# Designing a minibinder for an Acidobacteriota protein

The target is the polyhydroxyalkanoic acid system protein from Acidobacteriota bacterium.

Target sequence: MRIAVPHNTTKTKAHQVVDRKAQQLLGQFGDKADDVEHDWRGDTLYFKGKARGMSVGGTLEVTDAAVVIDVKLPLLAKPFESRIRQTVERELESLFKTA

Starting binder sequence: DEIEELILDMKKGFLSVANENISKEKVRKKLKELLEEWRKEKDIKKLAKMMRKVYQDLAKDANPEQVKQLKIIFDIMMALLEQLEAEEAQ

The predicted pose of the binder on its target:
């Protein structure tokens, strides 16, 4: 599942926004923080963990123009893929709205 | 209605695990009851209890691999339901 959203800011600011949101999501979803890993390698965030019983992993790349997230969903999540895509896309778009 | 769509997604998920051991008709009936109850009361806590009951009932007929699959689907449903509840509270 791959989603690209324009950030309409600088790459450096987009990087900071994504990192801050990732930290917020760890607290809000009630995940057991011990199972969550994320590492920045250059402009790409590698992440892996559990979100309320669902194992997820993937990458989020910050480019000059956009944030590109690539999430590997388990096969059993396929029936929910449309809902998950909408949620992720909405969250990413809201991160970069300044009004 | 986003919660109605979520219930329909749950139906698809459970049907993908259903075979000769788990009745497809039983899955359809249980999820129809969930949808009707949601339309009637719009009570998320009651809906969550009913979803858990459906999972437990289907798991009775399931082999160990199916129970594992049903649990994953159920956990995805609960996570999405909690996300929708949080968004509506705004």
């Amino acid at each position: 599942m791959r989603i690209a959203v324009p950030h309409n800011t600088t790459k450096t600011k987009a990087h900071q926004v994504v990192d801050r949101k990732a930290q917020q999501l760890l607290g809000q979803f009630g995940d057991k923080a011990d199972d969550v890993e994320h590492d920045w390698r250059g402009d790409t965030l590698y992440f892996k963990g559990k979100a309320r019983g669902m194992s997820v992993g993937g990458t989020l790349e910050v480019t000059d123009a956009a944030v590109v997230i690539d999430v590997k969903l388990p096969l059993l999540a396929k029936p929910f893929e449309s809902r998950i895509r909408q949620t992720v896309e909405r969250e990413l778009e809201s991160l970069f709205k300044t009004a | 209605d986003e919660i109605e769509e979520l219930i329909l997604d749950m139906k698809k998920g459970f049907l993908s695990v259903a075979n000769e051991n788990i009745s497809k008709e039983k899955v359809r009936k249980k999820l129809k009851e969930l949808l009707e109850e949601w339309r009637k009361e719009k009570d998320i806590k009651k809906l969550a209890k009913m979803m858990r009951k459906v999972y437990q009932d289907l798991a009775k007929d399931a082999n160990p691999e199916q129970v594992k699959q049903l649990k994953i689907i159920f956990d995805i449903m609960m996570a999405l339901l909690e996300q929708l509840e949080a968004e509506e509270a705004q």

All structures and outcomes here come from a prediction model and its rating of the interface, with nothing measured in a laboratory.

## Mutant 1

Problem: How does the starting binder fare with D9F and A79W?

Solution: The calculation disfavors this mutant, so the starting design remains the parent sequence. Binder Asp9 lies against target Phe80, while binder Ala79 grazes target Arg52. With both replaced by large aromatics, the model cannot place the binder reliably. Crowding is plausible, but neither substitution can be singled out.

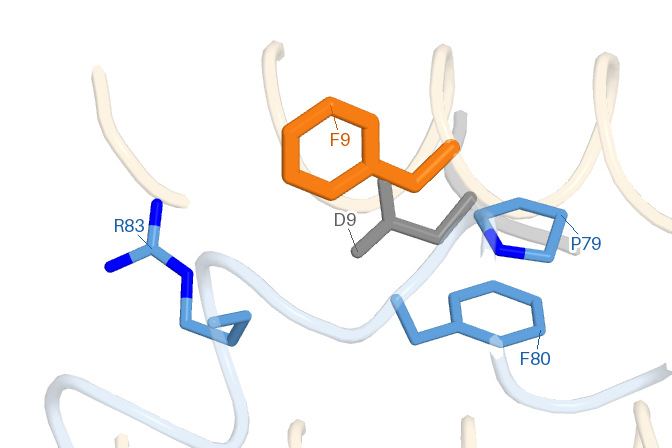
D9F is shown near target Pro79, Phe80 and Arg83, with the old side chain gray, the new one orange and target residues blue. The close-ups each come from a single predicted structure, whose polar contacts are dashed; a bond that most other predictions lack is treated as absent in the text.

## Mutant 2

Problem: What follows from combining S16M with Q69N?

Solution: The mutant is superior by the score and becomes the parent sequence. In the binder's first helix, Ser16 has no lasting contact, whereas the longer, nonpolar Met16 reaches target Leu75, Leu76 and Pro79. Binder Asn69 keeps the contact that Gln69 makes with target Leu76, and binder Leu6 now meets target Phe80. Covering more hydrophobic surface is a likely explanation, although the two substitutions are not tested separately.

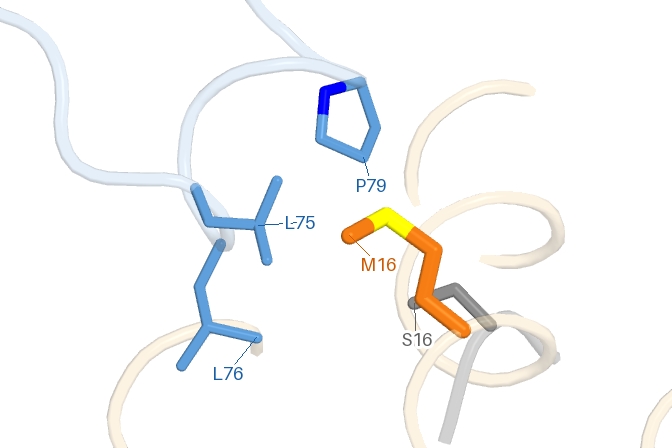
S16M is shown beside target Leu75, Leu76 and Pro79.

## Mutant 3

Problem: What is the effect of E2D, I72R and L80I together?

Solution: This combination is inferior by the score and is dropped. In the parent sequence, Glu2 forms salt bridges with target Arg83 and Arg90, Ile72 rests on target Met54 and Leu76, and Leu80 touches target Phe80 and Arg83. The mutant has no dependable binding arrangement. A shorter acid, a charge on a hydrophobic patch or a differently branched side chain could each be responsible.

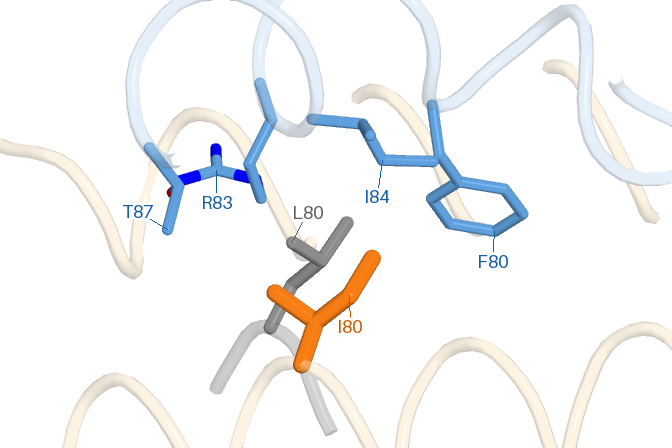
L80I appears with target Phe80, Arg83, Ile84 and Thr87.

## Mutant 4

Problem: How does M77A, in the binder's fourth helix, compare with the parent sequence?

Solution: It is favored by the calculation and is carried forward. Binder Ala77 touches target Phe80 just as Met77 does, and binder Met10 gains a contact with the same ring. The smaller side chain may let Phe80 settle more snugly between the first and fourth helices.

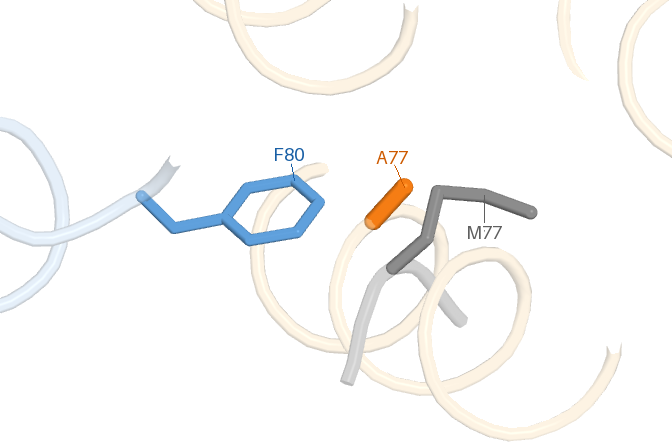
M77A is shown next to target Phe80.

## Mutant 5

Problem: What happens when E20D shortens an acid in a binder loop?

Solution: The score is essentially unchanged, and the parent sequence stays. Neither Glu20 nor Asp20 makes a persistent contact with the target. The charge is also conserved, so the interface has little reason to respond.

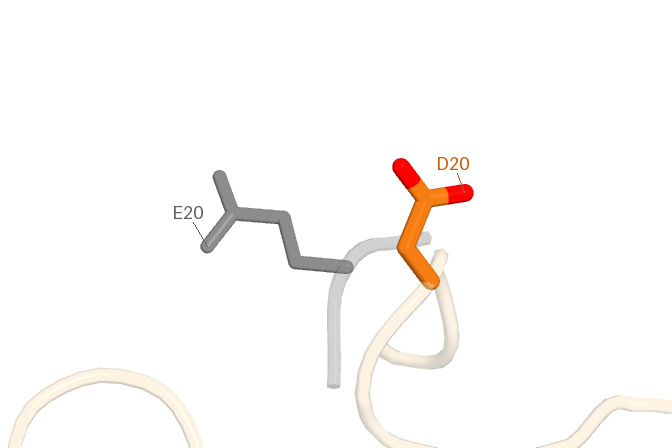
E20D is shown with no target residue near enough to draw.

## Mutant 6

Problem: How does the calculation treat L84I in the fourth helix?

Solution: It rates the two sequences about equally, so Leu84 is retained. This binder leucine only brushes target Arg90, and isoleucine makes no regular contact at all. Such a marginal touch apparently contributes little.

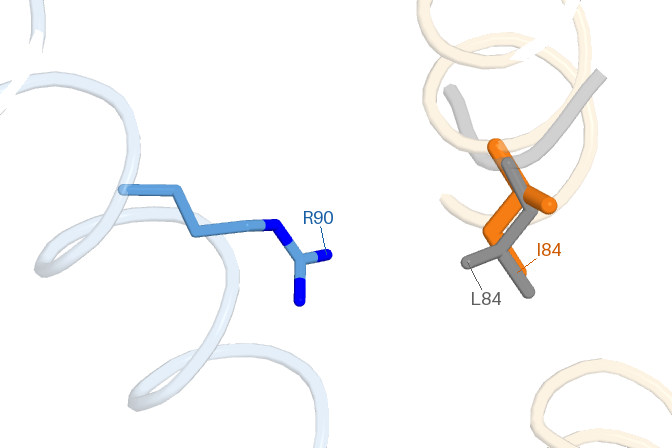
L84I is shown near target Arg90.

## Mutant 7

Problem: What does I73M do to the design?

Solution: The mutant is level with the parent sequence and is not adopted. Binder Met73 covers target Leu76 and Phe80, as Ile73 does. Elsewhere, binder Lys12 gains target Pro79, while binder Met10 loses Phe80 and binder Met16 loses Leu76. One aliphatic side chain seems able to stand in for another here, with contacts redistributed for no net gain.

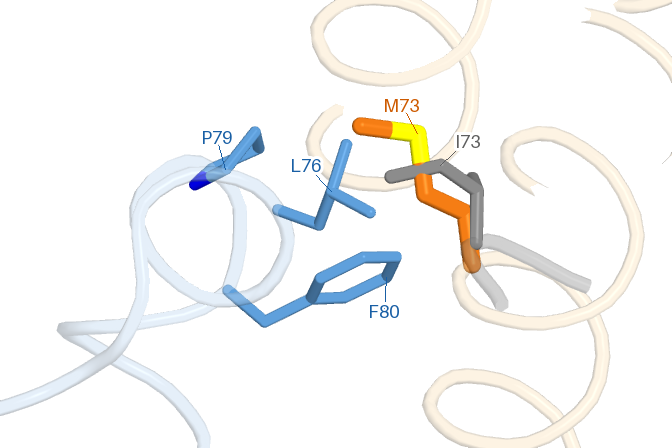
I73M appears with target Leu76, Pro79 and Phe80.

## Mutant 8

Problem: How do D9E and K71L perform as a pair?

Solution: The calculation has no clear preference, and the parent sequence is kept. Binder Glu9 preserves the contacts of Asp9 with target Pro79 and Phe80 and adds a salt bridge to target Arg83. Binder Leu71 leans on target Arg52, removing the like-charge pairing that Lys71 has with it. Both changes look helpful chemically, so the contacts do not explain the flat result.

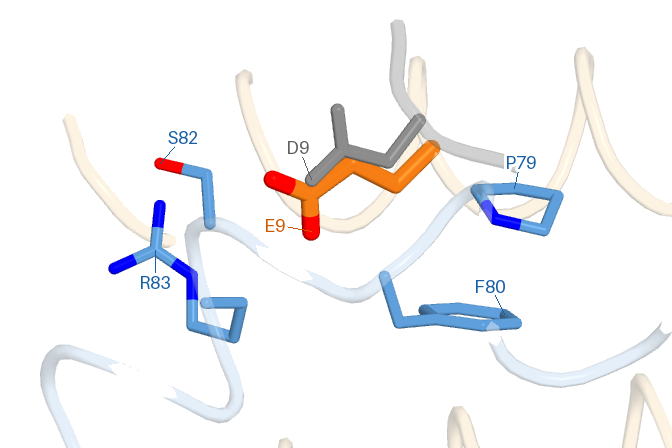
D9E is shown among target Pro79, Phe80, Ser82 and Arg83.

## Mutant 9

Problem: What results from introducing D9F and A77F?

Solution: The calculation strongly disfavors the pair, and it is discarded. In the parent sequence, Asp9 touches target Pro79 and Phe80, and Ala77 also touches Phe80. The mutant yields no trustworthy model of the complex. Two added rings may overfill the space around Phe80, which would agree with the earlier gain from shrinking position 77, but their separate effects are unknown.

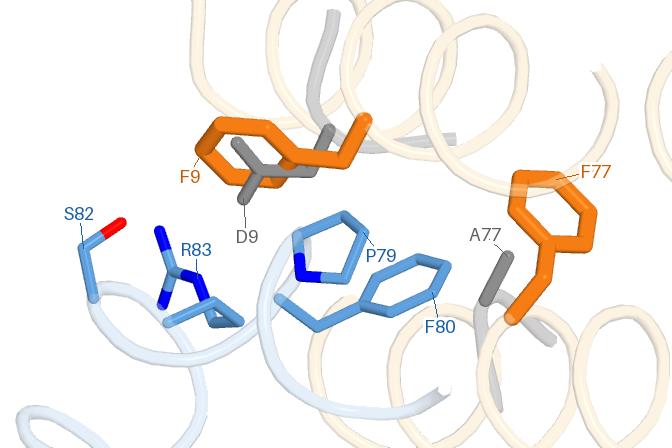
D9F and A77F are shown with target Pro79, Phe80, Ser82 and Arg83.

## Mutant 10

Problem: What is the outcome of E87Y, near the end of the fourth helix?

Solution: Superior by the score, this mutant becomes the parent sequence. Binder Glu87 forms a salt bridge with target Arg90, whereas Tyr87 lies against that arginine. A hydrogen bond from binder Gln83 to target Glu91 disappears. An aromatic ring can offer arginine a broad surface, which may be worth more here than an exposed ion pair. Removing the acid might also help, since in the starting design it sits close to the like-charged Glu91.

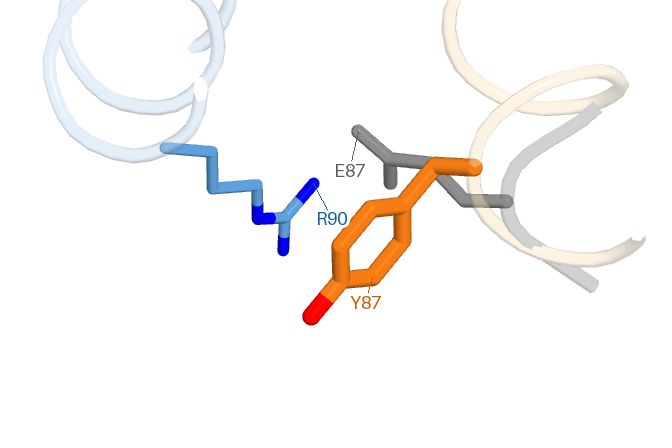
E87Y is shown beside target Arg90.

## Mutant 11

Problem: How does the binder respond to I73V?

Solution: The score hardly moves, so the parent sequence keeps Ile73. Valine is one carbon smaller but still reaches target Leu76 and Phe80. Together with the methionine result, this suggests that position 73 tolerates aliphatic side chains of several sizes.

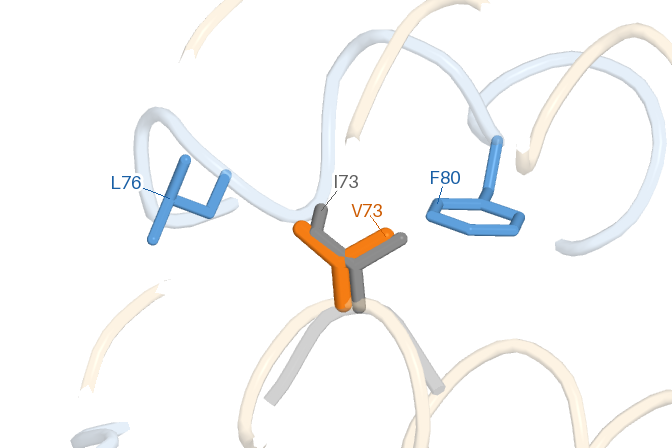
I73V appears with target Leu76 and Phe80.

## Mutant 12

Problem: What does D9Y do on its own?

Solution: The mutant is far inferior by the score and is set aside. Binder Asp9 touches target Pro79 and Phe80 and, in this parent sequence, forms a salt bridge with target Arg83. Tyr9 touches all three plus target Ser82, but cannot make the salt bridge. Binder Lys12 gains Pro79, while binder Glu5 stops packing against Arg83.

This single substitution shows that more contacts need not mean a better predicted interface. Position 9 seems to suit an acid rather than a ring, consistent with the tolerated glutamate and both disfavored phenylalanine mutants.

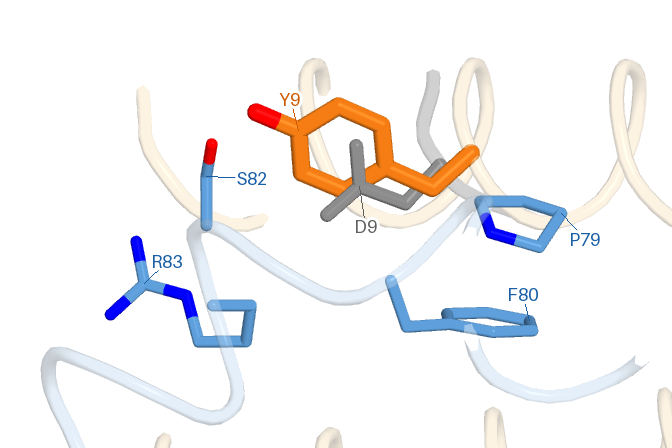
D9Y is shown among target Pro79, Phe80, Ser82 and Arg83.

## Mutant 13

Problem: Where do L6Q and I76Y leave the design?

Solution: They are disfavored by the calculation, and the parent sequence stands. Binder Leu6 rests on target Phe80, but the polar Gln6 gives up that contact and only skims target Arg83. Binder Tyr76 meets the same target residues as Ile76: Met54, Ala77 and Phe80. Lost hydrophobic cover on Phe80 may be the cost, though a poorly fitting tyrosine cannot be excluded.

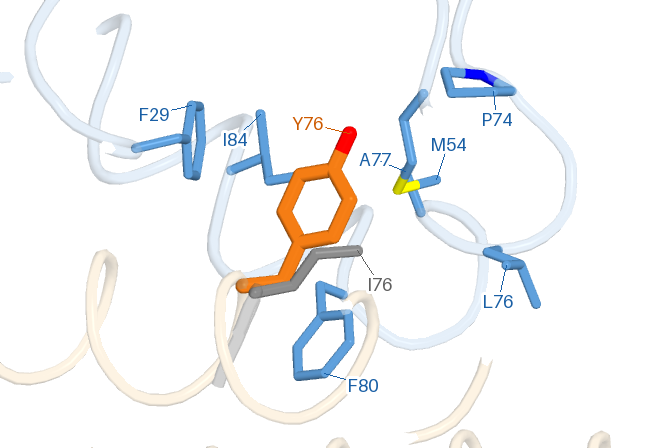
I76Y is shown with nearby target residues, including Met54, Ala77 and Phe80.

## Mutant 14

Problem: What comes of pairing G13N with I72W?

Solution: By the score the mutant is greatly inferior, and neither substitution is kept. Binder Gly13 has only a glancing contact with target Pro79, whereas Asn13 touches Pro79 and Phe80 and hydrogen-bonds to the backbone of target Leu76. Binder Trp72 keeps the contacts of Ile72 with target Met54 and Leu76, adds target Arg52, Pro74 and Ala77, and hydrogen-bonds to the backbone of target Ala51.

Meanwhile, binder Ile73 loses Leu76 and binder Ile76 loses Met54. The added bulk, from either position or both, may disturb the close fit of the fourth helix.

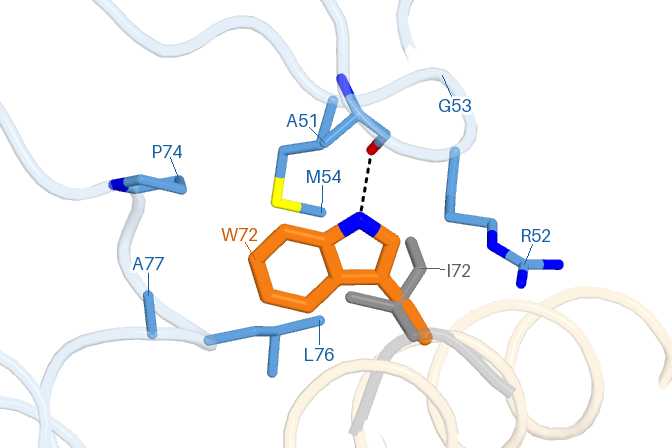
I72W appears with surrounding target residues, including Ala51, Arg52, Met54 and Leu76.

## Mutant 15

Problem: What is the effect of E41T in a binder loop?

Solution: The calculation is indifferent, and the parent sequence carries on. Neither Glu41 nor Thr41 engages the target consistently, so losing this charge away from the interface appears to matter little.

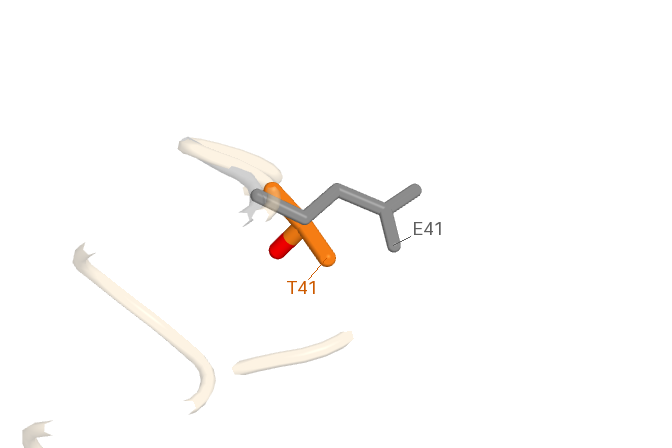
E41T is shown with no target residue within drawing range.

## Mutant 16

Problem: How does E5Q in the first helix fare?

Solution: It is comparable by the score and is not taken up. Binder Glu5 both lies against target Arg83 and forms a salt bridge with it, while Gln5 keeps only the packing. This salt bridge seems dispensable, perhaps because binder Asp9 can pair with the same arginine.

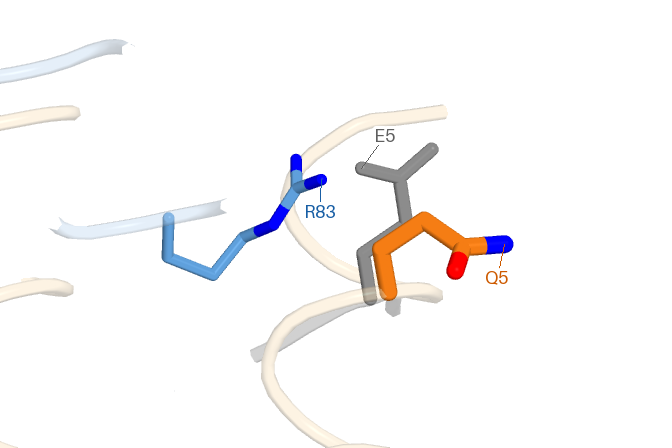
E5Q is shown next to target Arg83.

## Mutant 17

Problem: What happens when E5L, K71E and I73V are combined?

Solution: The calculation favors this mutant, and it replaces the parent sequence. Binder Leu5 keeps the packing against target Arg83 without the salt bridge of Glu5. Binder Lys71 has no stable contact in the parent sequence, but Glu71 rests against target Arg52 and forms a salt bridge with it. Binder Val73 retains target Leu76 and Phe80, and binder Lys12 gains target Pro79.

I73V alone makes little difference, which points toward the other two substitutions. The new charge pairing is an appealing explanation, but it cannot be separated from Leu5 or from a combined effect.

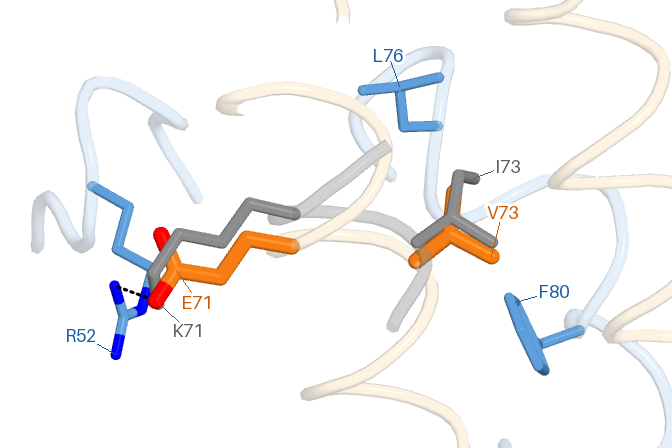
I73V and K71E are shown with target Arg52, Leu76 and Phe80.

## The final design

Mutant 17 is the best design overall, carrying E5L, S16M, Q69N, K71E, I73V, M77A and E87Y. It is far superior to the starting binder by the score, and its interface is predicted with confidence.

Final binder sequence: DEIELLILDMKKGFLMVANENISKEKVRKKLKELLEEWRKEKDIKKLAKMMRKVYQDLAKDANPEQVKNLEIVFDIAMALLEQLEAYEAQ

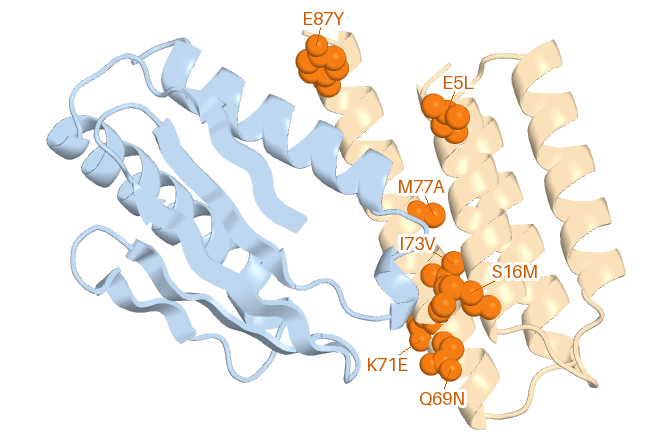
The final complex is shown with the target pale blue, the binder pale orange and side chains that differ from the start as orange spheres.

## What this target wants from a binder

The predictions favor close, mostly aliphatic packing from the binder's first and fourth helices. Target Phe80 is the center, surrounded by binder Leu6, Asp9, Met10, Val73, Ile76, Ala77 and Leu80. Position 77 does better with alanine than methionine, while position 73 accepts isoleucine, valine or methionine. Binder Ile72 and Ile76 cover target Met54, Asn69 joins in on target Leu76, and Met16 extends the hydrophobic contact to target Leu75 and Pro79.

Around this patch, the target's arginines take different partners. Arg83 pairs with an acid at binder position 9, while position 5 need not be charged. Arg52 forms salt bridges with binder Glu71 and Asp75, and Arg90 is better served by tyrosine than glutamate at binder position 87.

The clearest thing to avoid is an aromatic ring at binder position 9. Mutants with bulkier residues at 13, 72, 76, 77 or 79, a polar residue at 6, or a charge at 72 are also disfavored, though each of these is seen only alongside other substitutions. Overall, the predictions favor a snug fit around target Phe80 over simply adding contacts.